The starting design is a nanobody (VHH) directed at a diguanylate cyclase from Paraglaciecola agarilytica. It sits against a largely helical face of the target, using all three CDR loops and part of its framework. Every structure and every effect on binding described here comes from computation, not experiment.

The target sequence, which may be a single domain of the enzyme, is: MIDIDYFKQFNDEYGHLVADDQLKLTASTLKESLHRPTDITARYGGEEFICVLPDTGAEGAKQVAERILRHIRALEIPHKLSPHKYLTVSVGTASIEAKQNYNTDLTALADRNLYKAKNTGRNKAI

The starting nanobody is: QVQLVESGGGSVQPGESLRLSCQASGRSIGDIIMAWYRQAPGKQRELVARIFRRGDTMYGDSAWGRFTISRDNTRNTVYLQMTSLNVEDTAVYYCNGLRLIGSGGSLYVTYWGRGTQVTVSS

Computed backbone of the complex, before any changes:
């Protein structure tokens, strides 16, 4: 789960048309940060994105998350209302063993870690 | 206005190397996020490599481990060193620039070169 930090403030400051353009740039950067054809990115909500990484354990998911963070930071999109002064994202990761046949909600686990990332300073992955 | 002119394309055999160049004019590439894209027949244009203003790099899936993007600010030129080429690398390669503009960088413009053909055939 990926969420753009302080996006409501970005939208309020720059307007929804500019914010939509920056959402598109963010989405293309996320997609281009994935290396495998089986990896999927999708918009989950207004400023939220989801990446599905088949056959990827917790360490691999963390490496992808750190690559996403690095690429978004490197864009250096100004965001004057952010404490980071640039547009950044926060990421929550989750992984399960494929051999377990439970109704585990990976989205809920990733969302909980996203919440932790946002509450511990943003601009990070948990 | 920024103009981007690619060179270095051509025909090679599998396993060979090529170096593409992109000469920029009108503005320093130090202010521009530069990239190489490619488009094979019947496929969508895809990112090959990007170099950010502070020098960080990012590579597309097909280029990882084989291609290297670099720049020379004194020549205002971006390079793509391609090695271990195969027939699937046959495409038109485009130079791309992305520049943040407006107050606080809230807008951006993109620039595209005309493309240079790379053909890998046995």
């Amino acid at each position: 789960m990926i969420d753009i930090d302080y996006f409501k403030q970005f939208n309020d400051e720059y307007g929804h048309l500019v914010a939509d353009d920056q959402l598109k740039l963010t989405a293309s950067t996320l997609k281009e940060s994935l290396h495998r054809p089986t990896d999927i990115t999708a918009r989950y909500g207004g400023e939220e994105f989801i990446c599905v990484l088949p056959d990827t354990g917790a360490e691999g998911a963390k490496q992808v998350a750190e690559r996403i963070l690095r690429h978004i930071r490197a864009l250096e999109i100004p965001h004057k209302l952010s404490p980071h002064k640039y547009l950044t994202v926060s990421v929550g990761t989750a992984s399960i063993e494929a051999k377990q046949n439970y109704n585990t909600d990976l989205t809920a686990l990733a969302d909980r870690n996203l919440y932790k990332a946002k509450n511990t300073g943003r601009n990070k992955a948990i | 206005q920024v103009q981007l002119v690619e060179s270095g394309g051509g025909s090679v055999q599998p396993g060979e190397s090529l170096r593409l160049s992109c000469q920029a004019s009108g503005r320093s590439i130090g202010d521009i996020i530069m990239a190489w894209y490619r488009q094979a027949p019947g496929k969508q244009r895809e990112l090959v490599a990007r170099i950010f203003r502070r020098g960080d790099t990012m590579y597309g899936d097909s280029a990882w481990g084989r291609f290297t993007i670099s720049r020379d600010n004194t020549r205002n030129t971006v390079y793509l060193q391609m090695t271990s080429l195969n027939v699937e690398d046959t495409a038109v390669y485009y130079c791309n620039g992305l520049r943040l503009i407006g107050s606080g960088g809230s807008l951006y413009v993109t620039y595209w070169g005309r493309g240079t053909q790379v053909t890998v055939s046995s």

Residues are numbered sequentially along each chain, not by an antibody scheme. At one end of the interface, target E32 takes a hydrogen bond from binder Y37 and a salt bridge from R50, with the binder's L47 and M58 alongside. In the middle, binder I33 and F52 cover target L75, while binder R53 and R54 pair with target E76. At the other end, CDR3 residues L98, S106, L107 and Y108 lie along the target's helical stretch from Y14 to L25.

## Candidate 1: F52Y, L100P

With F52Y in CDR2 and L100P in CDR3, the design ranks about level with the start, and neither change is kept. Binder Y52 retains target A74 and L75 and adds H71, suggesting that the site tolerates a hydroxyl on the ring. Binder P100 settles against target I77 and binder L107 gains contacts, but L98 and S106 lose theirs, so gains and losses may cancel.

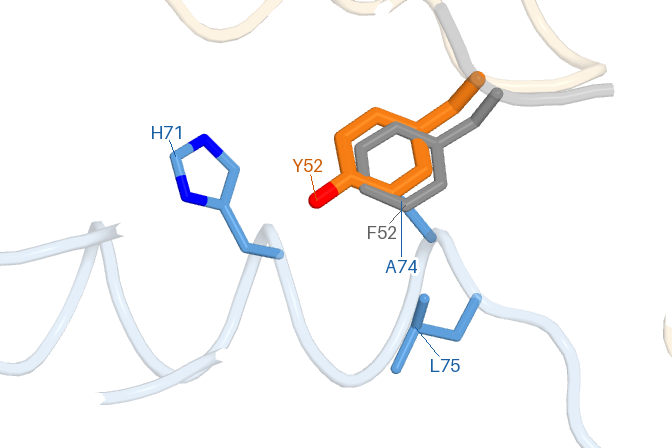
F52Y beside target H71, A74 and L75, with the old side chain in gray, the new in orange and target residues in blue. Throughout, dashed lines are the polar contacts of just the one model drawn; only those that persist from model to model count as bonds in the text.

## Candidate 2: I33A, Y108L

Combining I33A in CDR1 with Y108L in CDR3 gives a far poorer predicted binder than the start, with no reliable placement on the target. Binder I33 originally rests on target L75, and Y108 on target D21 and L25. Both replacements are smaller and may leave these surfaces poorly covered.

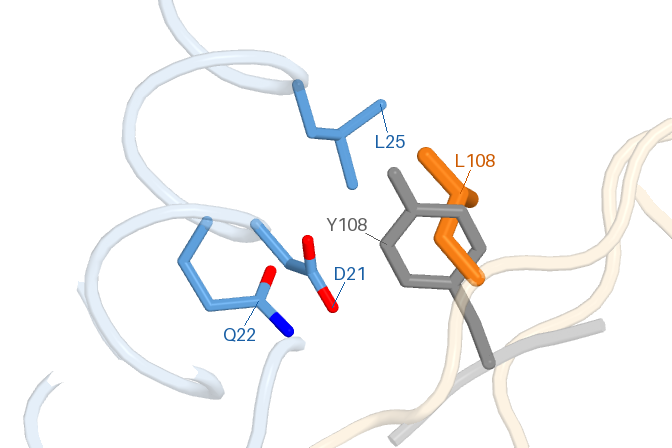
Y108L with target D21, Q22 and L25.

## Candidate 3: G104P, S106I

The CDR3 changes G104P and S106I rank higher than the start and are carried forward. Binder position 106 gives up target Y14 and a backbone hydrogen bond to Q22, and only grazes V18 and D21. Position 104 trades a faint contact with target P78 for one with V18. The gains lie nearby, where binder L100 now meets target I77 and binder L107 meets target D21 and Q22. Proline and β-branched isoleucine both restrict the backbone, so they may help by shaping the loop.

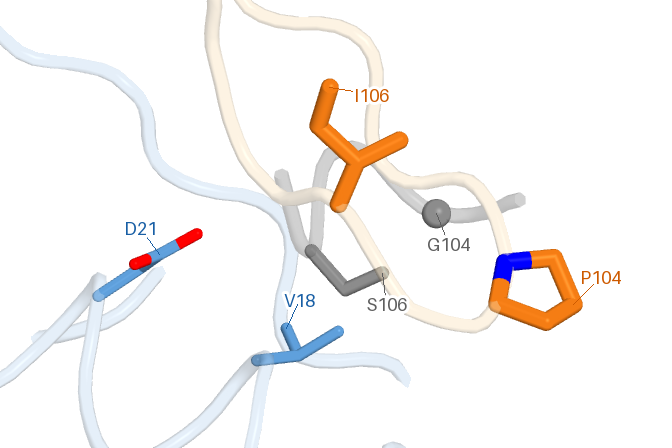
S106I and G104P near target V18 and D21, with the old binder laid onto the new pose.

## Candidate 4: F52K, I106L, L107I

F52K, I106L and L107I together rank far below candidate 3, the best design so far, and yield no dependable pose. Lysine puts a charge where binder F52 lies against target H71, A74 and L75. Isoleucine moves the branch point of binder L107, which fits among target V18, D21, Q22 and I77. Either could spoil the fit, and a contribution from I106L cannot be excluded.

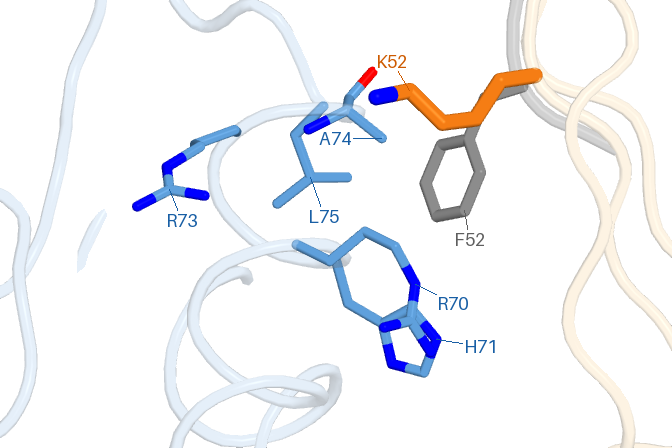
F52K, laid onto the earlier design's pose, with target R70, H71, R73, A74 and L75.

## Candidate 5: F52N, D56L, Y108L

The variant carrying F52N, D56L and Y108L is a much poorer predicted binder than candidate 3, and its position on the target is uncertain. Binder D56 only skims target A74, so the likelier cost is the loss of the aromatic rings that cover target L75 and L25.

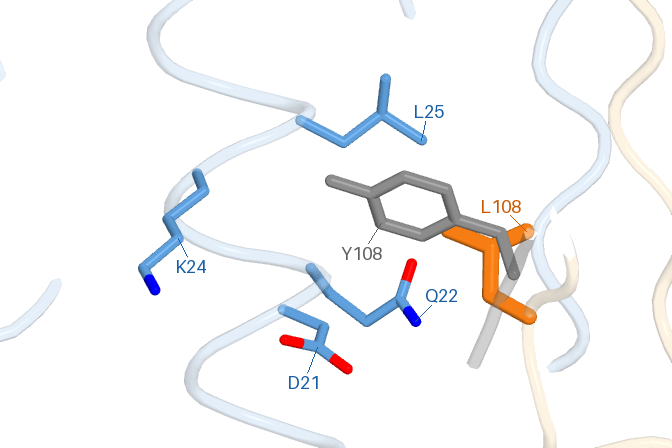
Y108L with target D21, Q22, K24 and L25.

## Candidate 6: D56G, G105S

Introducing D56G in CDR2 and G105S in CDR3 ranks the design lower than candidate 3. Binder position 56 loses its marginal contact with target A74, and position 105 drifts from the edge of target L17 and V18 toward P78. Binder I106 gains target Y14, P78 and a backbone hydrogen bond to Q22, but binder L107 leaves target D21, Q22 and I77. That exchange appears unfavorable.

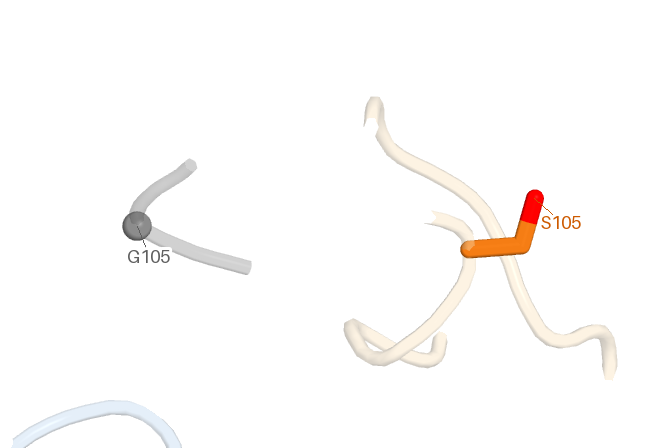
G105S, with the old binder laid onto the new pose and no target residue close enough to draw.

## Candidate 7: I33L, F52I

I33L with F52I ranks far lower than candidate 3, and no convincing complex emerges. Both original binder residues contact target L75, and both replacements remain hydrophobic. This patch therefore seems to need a particular shape as well as a nonpolar surface.

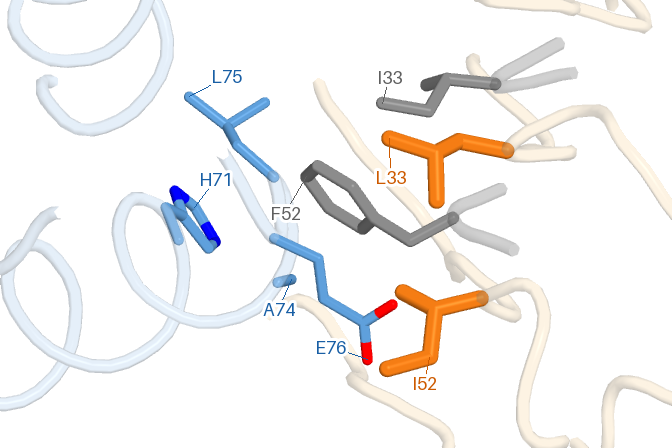
F52I and I33L with target H71, A74, L75 and E76.

## Candidate 8: I33F, Y108I

Pairing I33F with Y108I makes a far poorer predicted binder than candidate 3, without a well-defined pose. Phenylalanine may crowd the space beside target L75, while isoleucine cannot reproduce the flat ring lying over target D21 and L25. The two effects cannot be separated here.

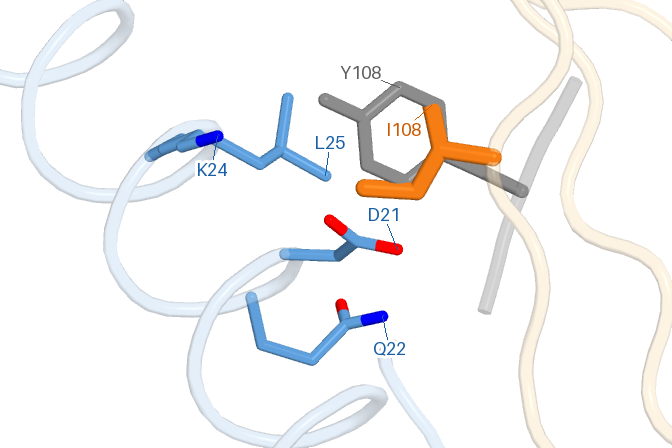
Y108I with target D21, Q22, K24 and L25.

## Candidate 9: R53K, L100S

With R53K and L100S, the design ranks below candidate 3. Binder K53 keeps the salt bridge to target E76 but lacks arginine's hydrogen bonds to the backbone of L75 and E76, and binder F52 slips off target L75. Binder S100 stays against target I77 and adds a hydrogen bond to the E76 backbone, apparently too little compensation. Arginine's branched guanidinium group may thus matter for more than its charge.

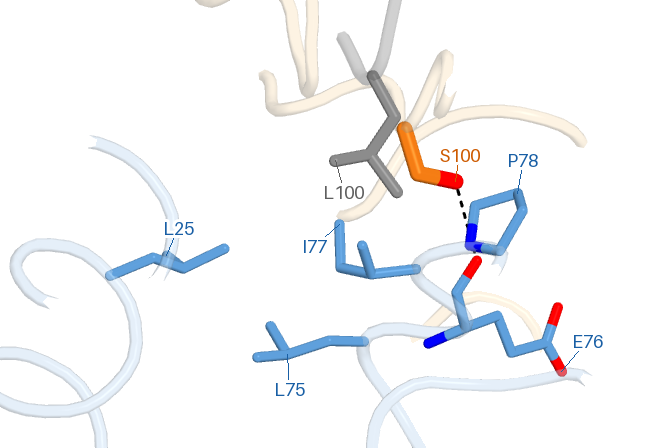
L100S with target L25, L75, E76, I77 and P78.

## Candidate 10: R53G, P104L, L107I

The set R53G, P104L and L107I ranks far beneath candidate 3 and cannot be placed with confidence. Glycine removes the side chain that holds target E76 and the adjoining backbone. In CDR3, losing proline may loosen the loop, and isoleucine may fit less well between target V18 and I77.

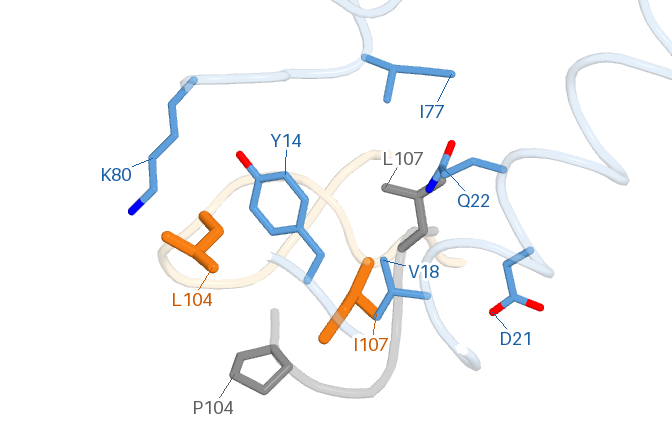
L107I and P104L with target Y14, V18, D21, Q22, I77 and K80.

## Candidate 11: F52W, L107G

F52W and L107G produce a much poorer predicted binder than candidate 3, and the binding mode is unresolved. Tryptophan may be too bulky for the surface formed by target H71, A74 and L75. Glycine, meanwhile, deletes the binder leucine that bridges target V18 and I77.

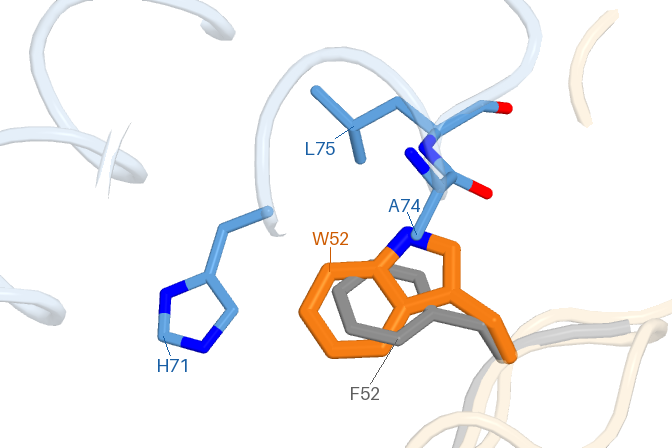
F52W, laid onto the earlier design's pose, with target H71, A74 and L75.

## Candidate 12: F52W, R54E, L98Q

Combined with R54E and L98Q, F52W again ranks far lower than candidate 3, with no trustworthy pose. Besides enlarging the ring, this variant replaces a salt-bridge partner of target E76 with a like charge, which probably repels it. It also puts a polar amide where binder L98 meets the nonpolar target L25.

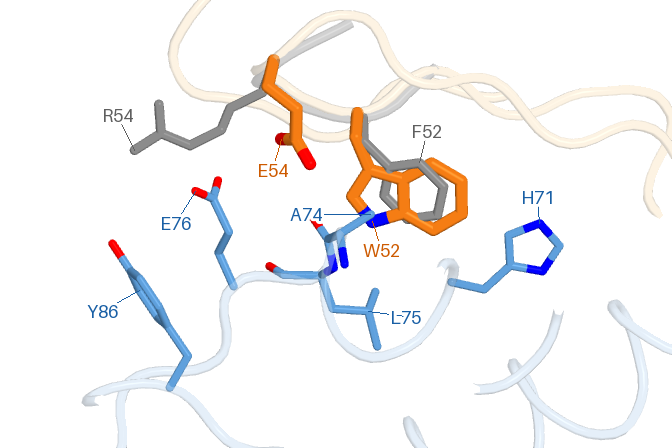
F52W and R54E, laid onto the earlier design's pose, with target H71, A74, L75, E76 and Y86.

## Candidate 13: G102L, S103T, G105S

G102L, S103T and G105S, all in CDR3, give a better predicted binder than candidate 3, and this becomes the best design so far. Binder G102 has no consistent partner, whereas L102 lies against target Y14 and P78, whose rings suit a nonpolar side chain. Binder S105 firms up the contact with target L17, and T103, like the serine before it, only brushes target V18.

The leucine is a plausible source of the gain, although no variant isolates it. G105S also occurs in the lower-ranked candidate 6, where it sits differently, so its effect may depend on its neighbors.

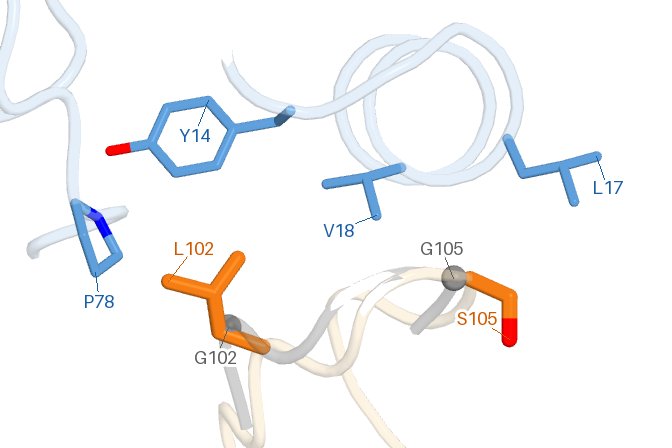
G105S and G102L with target Y14, L17, V18 and P78.

## Candidate 14: M58S, Y59N, L98Y

M58S and Y59N in CDR2, together with L98Y in CDR3, rank far below candidate 13. Binder S58 keeps target H71 but no longer reaches E32, and position 59 remains at the fringe of target H35. Binder Y98 contacts target L75 as well as L25, and binder D61 gains a hydrogen bond to target H35. Uncovering E32 may contribute, but the contacts do not explain so large a drop.

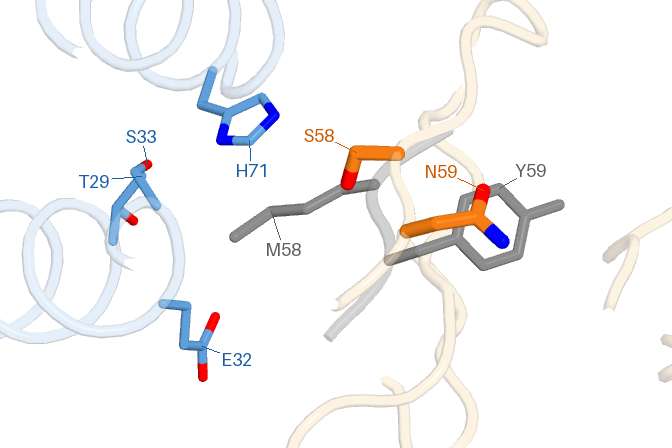
M58S and Y59N with target T29, E32, S33 and H71.

## Candidate 15: R54N, S105M, Y108N

The design with R54N, S105M and Y108N is a poorer predicted binder than candidate 13. Binder N54 loses the salt bridge to target E76, and N108 exchanges the tyrosine's contacts with target D21 and L25 for a hydrogen bond to Q22. Binder M105 meets target V18 instead of L17. Although binder I106 gains target F10, Y14 and V18, binder L102 loses Y14, and L107 loses V18 and its backbone hydrogen bond to target D21. The new contacts seem not to repay these losses.

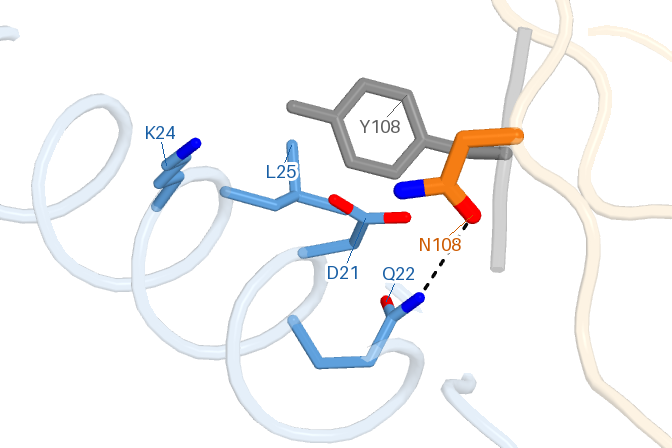
Y108N with target D21, Q22, K24 and L25.

## Candidate 16: R53N, Y59N, L107T

R53N, Y59N and L107T rank the design far lower than candidate 13 and leave its placement in doubt. Asparagine lacks the reach and charge with which binder R53 holds target E76, and threonine offers less nonpolar surface than leucine to target V18 and I77. Binder Y59 has little contact with the target, but both variants carrying Y59N fall steeply, so that change cannot be assumed harmless.

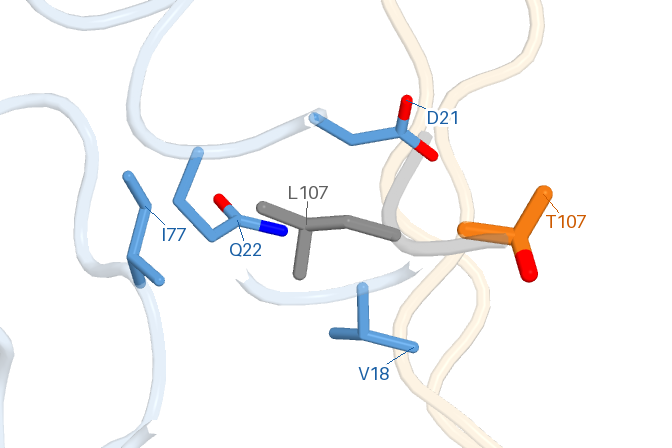
L107T with target V18, D21, Q22 and I77.

## The resulting design and the target's preferences

The best design overall is candidate 13: QVQLVESGGGSVQPGESLRLSCQASGRSIGDIIMAWYRQAPGKQRELVARIFRRGDTMYGDSAWGRFTISRDNTRNTVYLQMTSLNVEDTAVYYCNGLRLILTPSILYVTYWGRGTQVTVSS

It carries G102L, S103T, G104P, G105S and S106I, all in CDR3, and ranks far higher than the start. Its predicted interface is moderately confident.

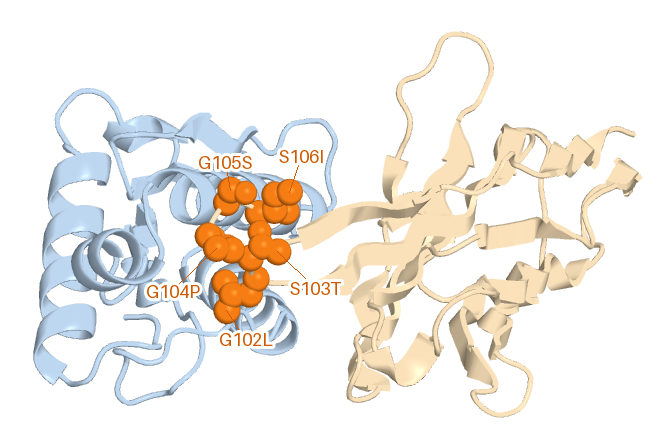
The whole final complex, with the target in pale blue, the binder in pale orange and side chains that differ from the start as orange spheres.

The predictions favor a binder that covers the target's nonpolar patches and pairs with its glutamates. This means isoleucine at binder position 33 and phenylalanine, or perhaps tyrosine, at 52 over target L75, with arginines at 53 and 54 for target E76. Binder Y37, L47, R50 and M58 surround target E32, though only M58 is varied here. In CDR3, the favored arrangement has L98 and Y108 over target L25, L107 between target V18 and I77, and a less glycine-rich loop that brings L102 to target Y14 and P78 and S105 to target L17.

The predictions disfavor nonaromatic or oversized residues at binder position 52, loss of either arginine facing target E76, and replacement of binder I33, L98, L107 or Y108, even where the substitute is also hydrophobic. Because every candidate combines changes, each of these preferences is an inference rather than an isolated effect.